Nanobody mutations against a YCII-related domain protein

An aspartate projects from a helix of the target, offering a negative charge next to a low stretch of glycine and alanines. The target is a YCII-related domain-containing protein from Actinomycetes, possibly just one domain of it, and the binder is a nanobody. All structures and binding outcomes here are predicted by a model, and none is measured in an experiment.

Target sequence: MPRFMGFVRMEEGIGTPPQALFDAMDAHIGERAAKGVFLDGGGLYGTEDAVNFVVRQGEVSRVDGPYAEAKEVVGGWAIMQYDTLEEAVADQREFAELHAKYWPEATVVATLRQISTGPEAPGD

Starting nanobody: EVQLVESGGGVVQPGGSLRLSCAASGFTAEIFVSYWYRQAAGIERELIASIYGEDKTYYVDSVKGRFTISRDNSENTMYLQMNSLRAEDTGLYYCAKLTRDKDPNAPPKDLADYWGQGTLVTVSS

This is the structural model for those sequences.
Amino acid sequence: MPRFMGFVRMEEGIGTPPQALFDAMDAHIGERAAKGVFLDGGGLYGTEDAVNFVVRQGEVSRVDGPYAEAKEVVGGWAIMQYDTLEEAVADQREFAELHAKYWPEATVVATLRQISTGPEAPGD
Amino acid sequence: EVQLVESGGGVVQPGGSLRLSCAASGFTAEIFVSYWYRQAAGIERELIASIYGEDKTYYVDSVKGRFTISRDNSENTMYLQMNSLRAEDTGLYYCAKLTRDKDPNAPPKDLADYWGQGTLVTVSS
């Protein structure tokens, strides 16, 4: 079954989502988890403790957070599975519409990307 | 420590019935979704039924109308009533639970899944 990664991207420092949005997201996720479409997910802390290894011209250097110039950060992630891309897009649209309804003052990007199939280990 | 223990598996004739139980203990986080999965030999585990929210249920098409998931929250026990059993229902049946942290002062949700060891159901003539 095709798998997808969802990201919630937002401006750093945007504040806490309203409780009504948390409640709506919880119901949305619970229903998808119960149907086996939502597989895993979570929030990410801010970038204060983030670690980056930058590879440039064969050299590796480490640049830690906080992100001084970042305008958008990933605030949450999910792994999901659907029979079709159309179903995945419909569910992501519904998720985005919850934000429009309960947190209209925020700019949030609900990104959906299909997870590539890589080589499988023998016995998977 | 968290434990999920299935029971009630056995050998049954086609058309027969079994009732599986899953006893849960040691959970400190809220149970978000409870599941029954099954695994036939050489096949991946498949979701067959779920119970969530205020006793909302979900069934895959192959078991809908034949199987009933239920729970007794006062006893931390979940059940699967299996009726009109078929040979293709043979397999190892697992209960599983997805938990979440509902602390309103904690920003990220922690989702974790727990699995029982399984109980064998054999449907044979």

Residues are numbered sequentially along each chain, without an antibody numbering scheme. The starting nanobody lies mainly along the target helix from D26 to K35. Each round mutates the incumbent, the best design so far, and compares the variant with it.

1. What does Y52->T in the binder's CDR2 do? Prediction: The variant is predicted to bind more weakly, and the starting design remains the incumbent. Y52 rests against E31 and A34 of the target helix, whereas threonine only grazes G30 and A34. The pose shifts, bringing binder Y58 onto target A34. A short, branched side chain probably cannot cover the helix as a ring does.

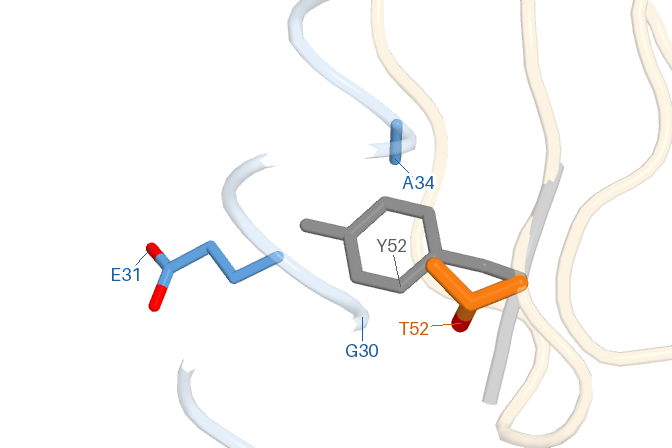
Y52->T near target G30, E31 and A34, with the old side chain in gray, the new one in orange and target residues in blue. Here and below, any dashes link polar atoms that lie close in one sampled model; the text counts only contacts that most of the models share.

2. How does Y58->R, also in CDR2, fare? Prediction: It is predicted to be severely damaging and is dropped. Y58 lies against target K35, and with arginine the model finds no reliable placement for the binder. An aromatic ring suits lysine's long, positively tipped side chain, so losing the ring, adding a like charge or both may be responsible.

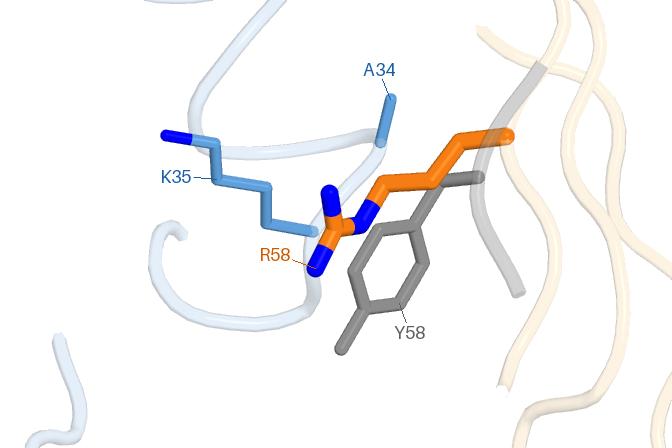
Y58->R beside target A34 and K35.

3. What follows from S50->F in CDR2? Prediction: Far weaker binding is predicted, so serine stays. S50 touches target A34 and hydrogen bonds to its backbone, while the variant has no dependable pose. Phenylalanine cannot make that bond and is probably too bulky to sit so close to the helix.

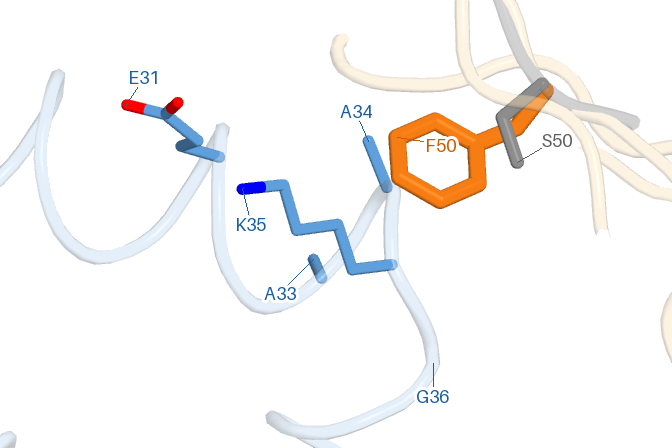
S50->F laid onto the earlier design's pose, with target E31, A33, A34, K35 and G36.

4. How does R100->K in CDR3 compare? Prediction: This mutation is predicted to be tolerated, with no clear gain, and the incumbent keeps arginine. Lysine preserves the salt bridge to target D26 and also lies against that residue, while binder V33 loses touch with target A33. Either positive side chain appears able to partner the aspartate.

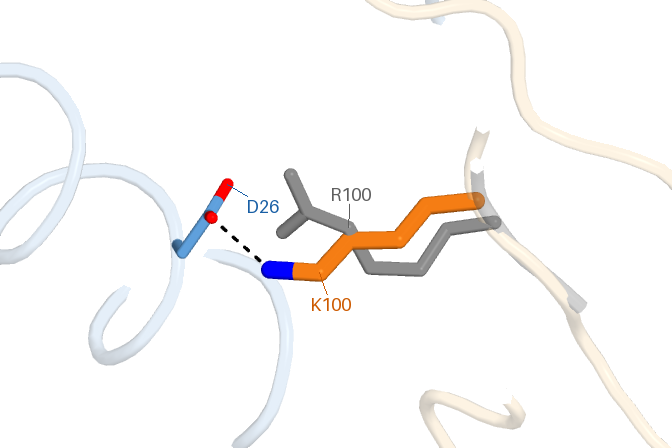
R100->K beside target D26.

5. What is the effect of F32->E in CDR1? Prediction: The variant is predicted to bind much more weakly and is set aside. F32 covers target D26, I29 and G30, and with glutamate the binder's placement becomes uncertain. A carboxylate is probably a poor match for both the nonpolar I29 and the acidic D26.

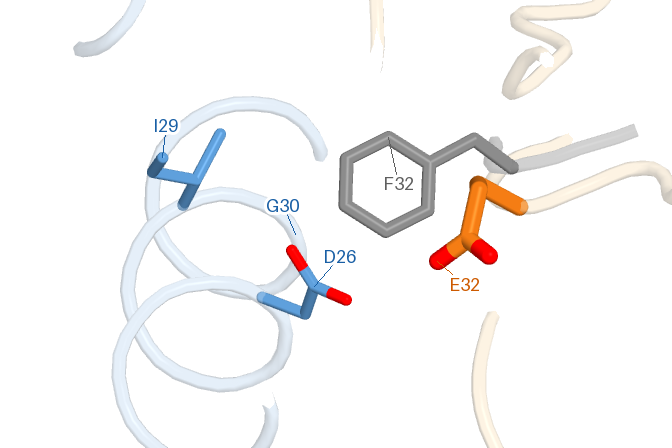
F32->E with target D26, I29 and G30.

6. What happens with Y52->W in CDR2? Prediction: The mutation is predicted to be advantageous, and W52 enters the incumbent. Like tyrosine, tryptophan rests on target E31 and A34, and its broader ring may cover them more fully. CDR3 gains contacts too: the backbone of binder P104 hydrogen bonds to target Q19, and binder P107 meets target F22.

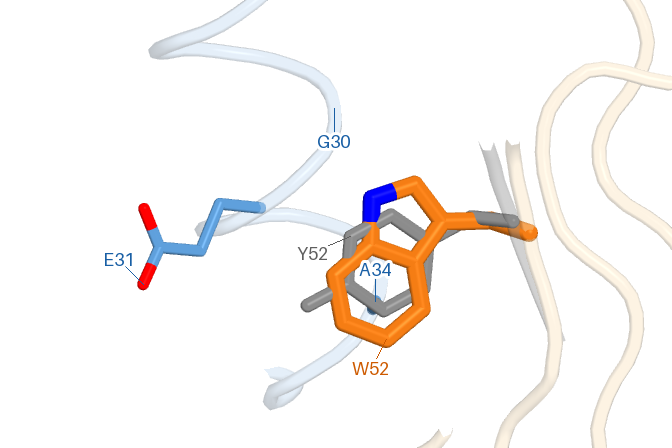
Y52->W with target G30, E31 and A34.

7. How does the incumbent respond to F32->P in CDR1? Prediction: Heavy damage to binding is predicted, and F32 is retained. Without the ring over target D26, I29 and G30, the model cannot settle on a pose. Proline offers much less surface and restricts the backbone, so it may also distort the loop.

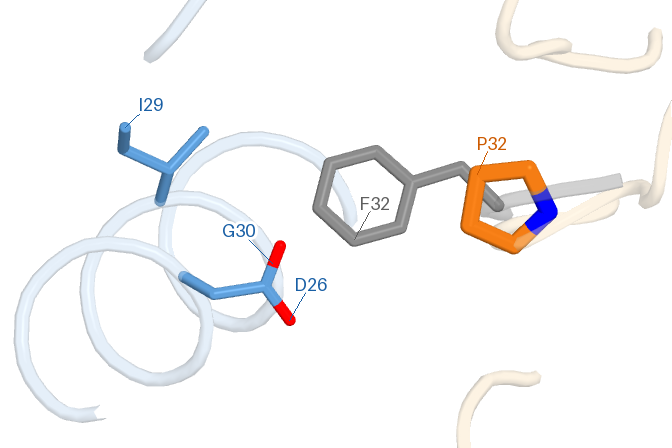
F32->P laid onto the earlier design's pose, with target D26, I29 and G30.

8. What comes of V33->T + S50->K, in CDR1 and CDR2? Prediction: Together they are predicted to be very damaging, and neither is kept. Binder V33 and S50 both touch target A34, with S50 bonding to its backbone, but the variant cannot be placed reliably. Threonine adds polarity to a nonpolar contact and lysine may crowd the helix. This round cannot separate their effects.

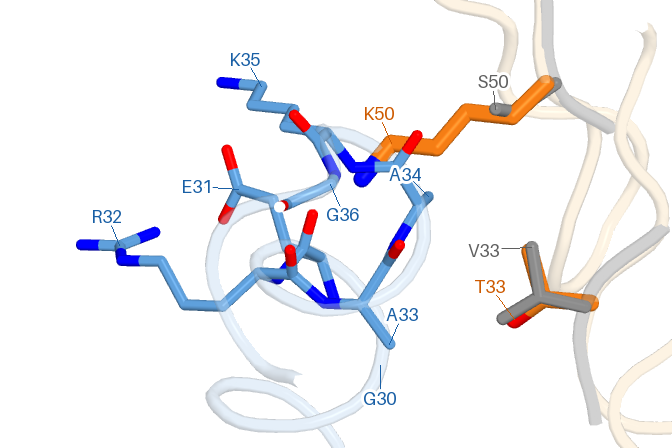
V33->T + S50->K laid onto the earlier design's pose, with target G30 through G36.

9. Where does Y58->K in CDR2 leave the design? Prediction: It is predicted to bind far more weakly, so the incumbent stands. The tyrosine that lay against target K35 is gone, and no trustworthy pose emerges. As with arginine, a positive charge replaces a ring beside a lysine, which leaves both repulsion and lost packing as plausible causes.

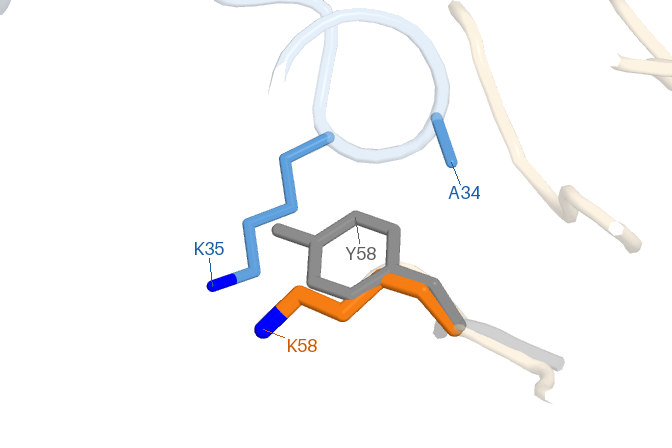
Y58->K beside target A34 and K35.

10. What does S50->A in CDR2 do? Prediction: Weaker binding is predicted, and the mutation is dropped. Alanine still touches target A34 but cannot hydrogen bond to its backbone. Because the two side chains differ only by a hydroxyl, the comparison suggests that serine contributes through this bond as well as through its small size.

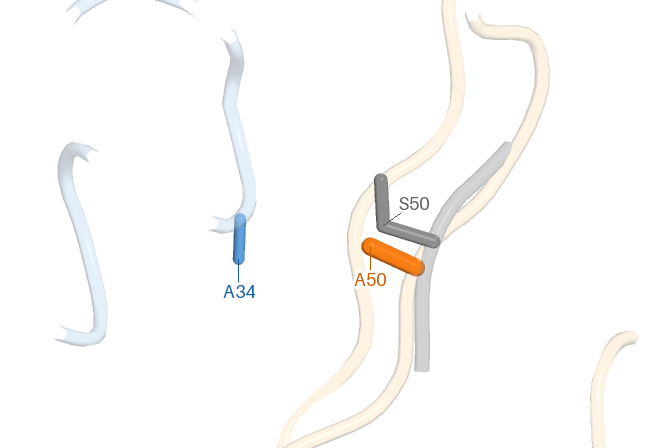
S50->A beside target A34.

11. How does S50->K fare alone? Prediction: It is predicted to be severely damaging, and S50 stays. The serine that bonded to target A34 gives way to a long, charged chain, and the pose is again unresolved. Crowding is a likely cause, perhaps with repulsion from target K35. This mutation is enough to account for round 8, although the effect of V33->T alone remains unknown.

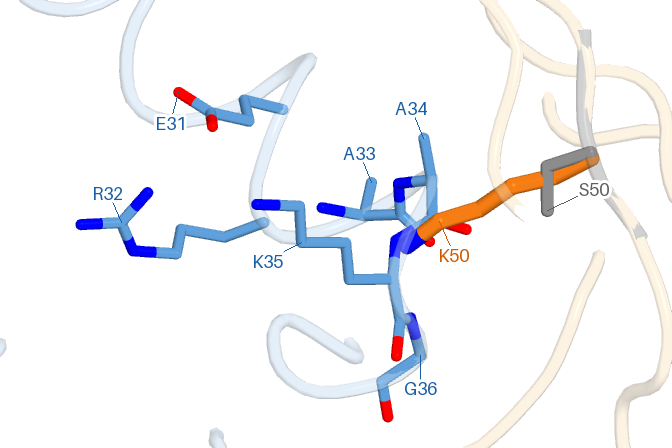
S50->K laid onto the earlier design's pose, with target E31 through G36.

12. What follows from P108->Y in CDR3? Prediction: The variant is predicted to bind more tightly and becomes the incumbent. Proline touched target D26. In a shifted pose, tyrosine reaches V8, M10, G75 and G76 on the target's strands, along with P17 and M25. It also hydrogen bonds to target H99, and its backbone pairs with that of target G43. Binder P104 and P107 give up their contacts with target Q19 and F22, while binder K102 meets F22 and binder D103 hydrogen bonds to target Y45. Tyrosine seems to fill a largely nonpolar pocket that has a polar partner for its hydroxyl.

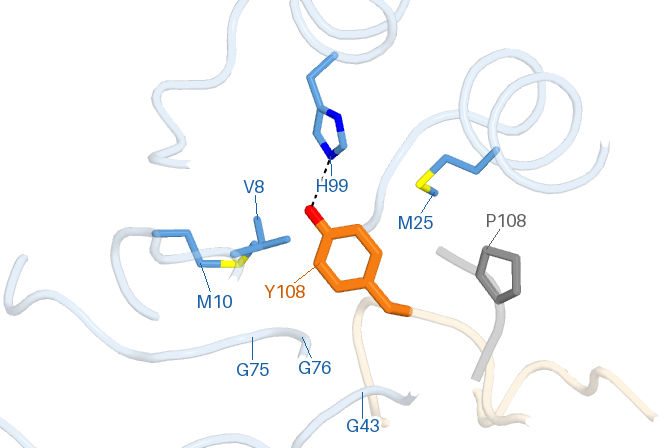
P108->Y with the old binder laid onto the new pose, showing target V8, M10, M25, G43, G75, G76 and H99.

13. With Y108 in place, what does F32->E in CDR1 do? Prediction: Much weaker binding is predicted, leaving the incumbent unchanged. This time there is a pose, but glutamate only brushes target D26 and G30 and loses I29. Binder W52 also leaves target G30, and binder A106 leaves target G43, although binder V33 gains G30. The added CDR3 contacts apparently do not make the phenyl ring dispensable.

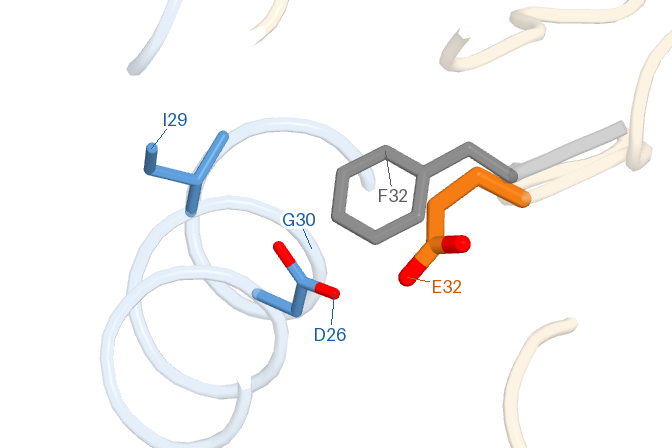
F32->E near target D26, I29 and G30.

14. How does W52->L in CDR2 compare? Prediction: The mutation is predicted to be highly damaging and is not kept. Tryptophan spans target G30, E31 and A34, while leucine reaches only G30. Among other changes, binder Y35 loses target A34 and binder D103 loses its hydrogen bond to target Y45. Taken with threonine and tyrosine, this suggests that the position needs a broad, flat ring and that being nonpolar is not enough.

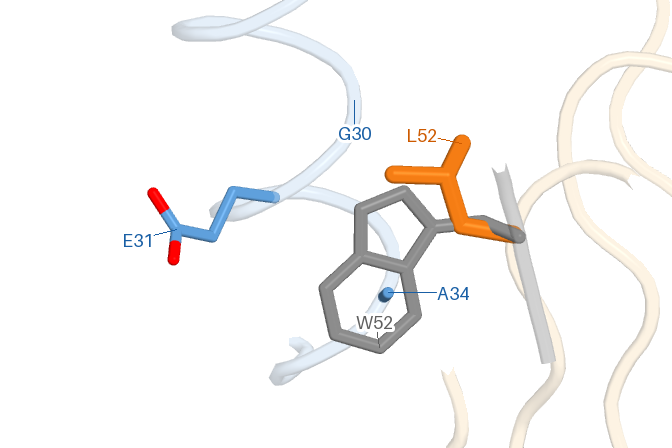
W52->L with target G30, E31 and A34.

15. What is the effect of F32->W in CDR1? Prediction: This variant is predicted to bind far more weakly, so phenylalanine remains. Tryptophan touches the same target residues, D26, I29 and G30, so its own contacts do not explain the result. Elsewhere, binder W52, K102 and A106 lose target G30, F22 and G43, respectively. The larger ring may nudge the rest of the interface out of place.

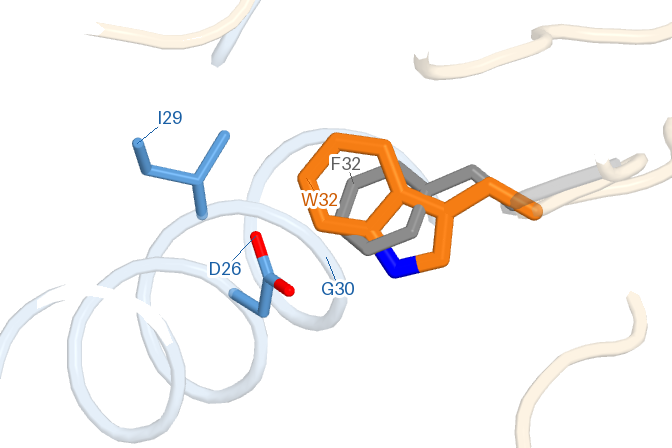
F32->W with target D26, I29 and G30.

16. What comes of K102->R + L111->Y, both in CDR3? Prediction: The pair is predicted to be advantageous, and both join the incumbent. R102 rests on target F22 as lysine did. Y111 keeps leucine's contacts with target F38 and G41, including the backbone hydrogen bond to G41, and trades D40 for I29. Binder L98 now meets target F38, binder R100 lies against target D26, and the backbone bond to target G43 passes from binder Y108 to K109. Tyrosine may better bridge helix and strand, but neither mutation is tested alone, so neither can take the credit.

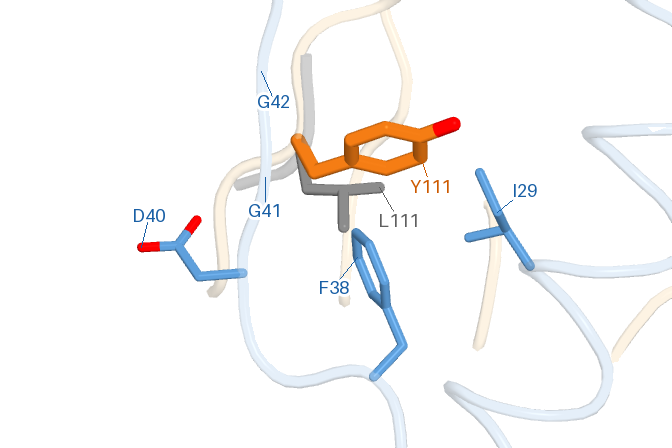
L111->Y with target I29, F38, D40, G41 and G42.

17. What happens with N105->F + A106->M, both in CDR3? Prediction: The variant is predicted to bind more weakly, and the incumbent holds. F105 touches target Y45 as asparagine did, and M106 adds target L44 to alanine's contacts with G43 and Y45. However, binder framework residue E44 now lies near target D124. Repulsion between these acids, or extra bulk in the loop, might outweigh the added packing, but the contacts do not establish which mutation is responsible.

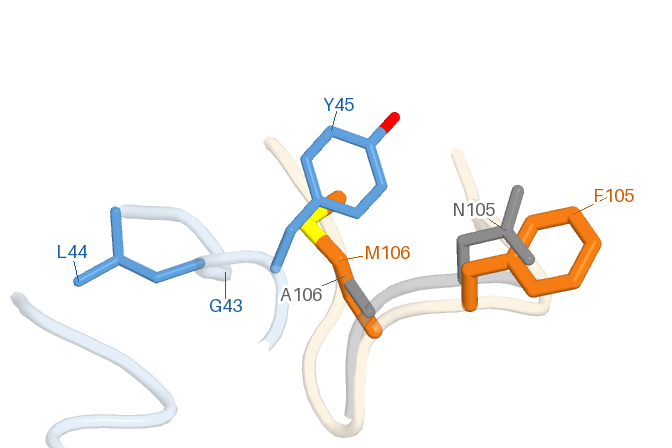
N105->F + A106->M with target G43, L44 and Y45.

The best design overall comes from round 16 and carries Y52->W + K102->R + P108->Y + L111->Y. It is predicted to bind far more tightly than the start, and its interface is modelled with confidence.

Final nanobody: EVQLVESGGGVVQPGGSLRLSCAASGFTAEIFVSYWYRQAAGIERELIASIWGEDKTYYVDSVKGRFTISRDNSENTMYLQMNSLRAEDTGLYYCAKLTRDRDPNAPYKDYADYWGQGTLVTVSS

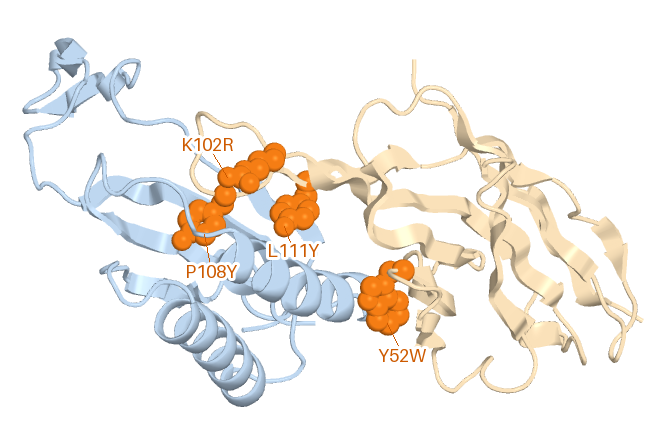
The whole final complex, with the target in pale blue, the binder in pale orange and the side chains that differ from the start as orange spheres.

Along the target helix, the predictions favor aromatic binder residues of particular sizes: phenylalanine at 32 over target D26, I29 and G30, tryptophan at 52 over G30, E31 and A34, and tyrosine at 58 against K35. Binder position 50 does best with a small serine that hydrogen bonds to the backbone of target A34, next to the bond from binder Y35 to target A33. Either arginine or lysine at binder position 100 can pair with target D26.

Beyond the helix, the predictions favor a CDR3 that sets tyrosine 108 among target V8, M10, M25 and H99 and pairs its backbone with target G41 and G43. Binder R102 and Y111 are favored as a pair, with the first against target F22 and the second against I29 and F38.

The binder changes to avoid, by these predictions, are glutamate, proline or tryptophan at 32, bulk or a missing hydroxyl at 50, a smaller nonaromatic side chain at 52, a positive charge in place of the ring at 58, and large nonpolar residues at 105 and 106 together.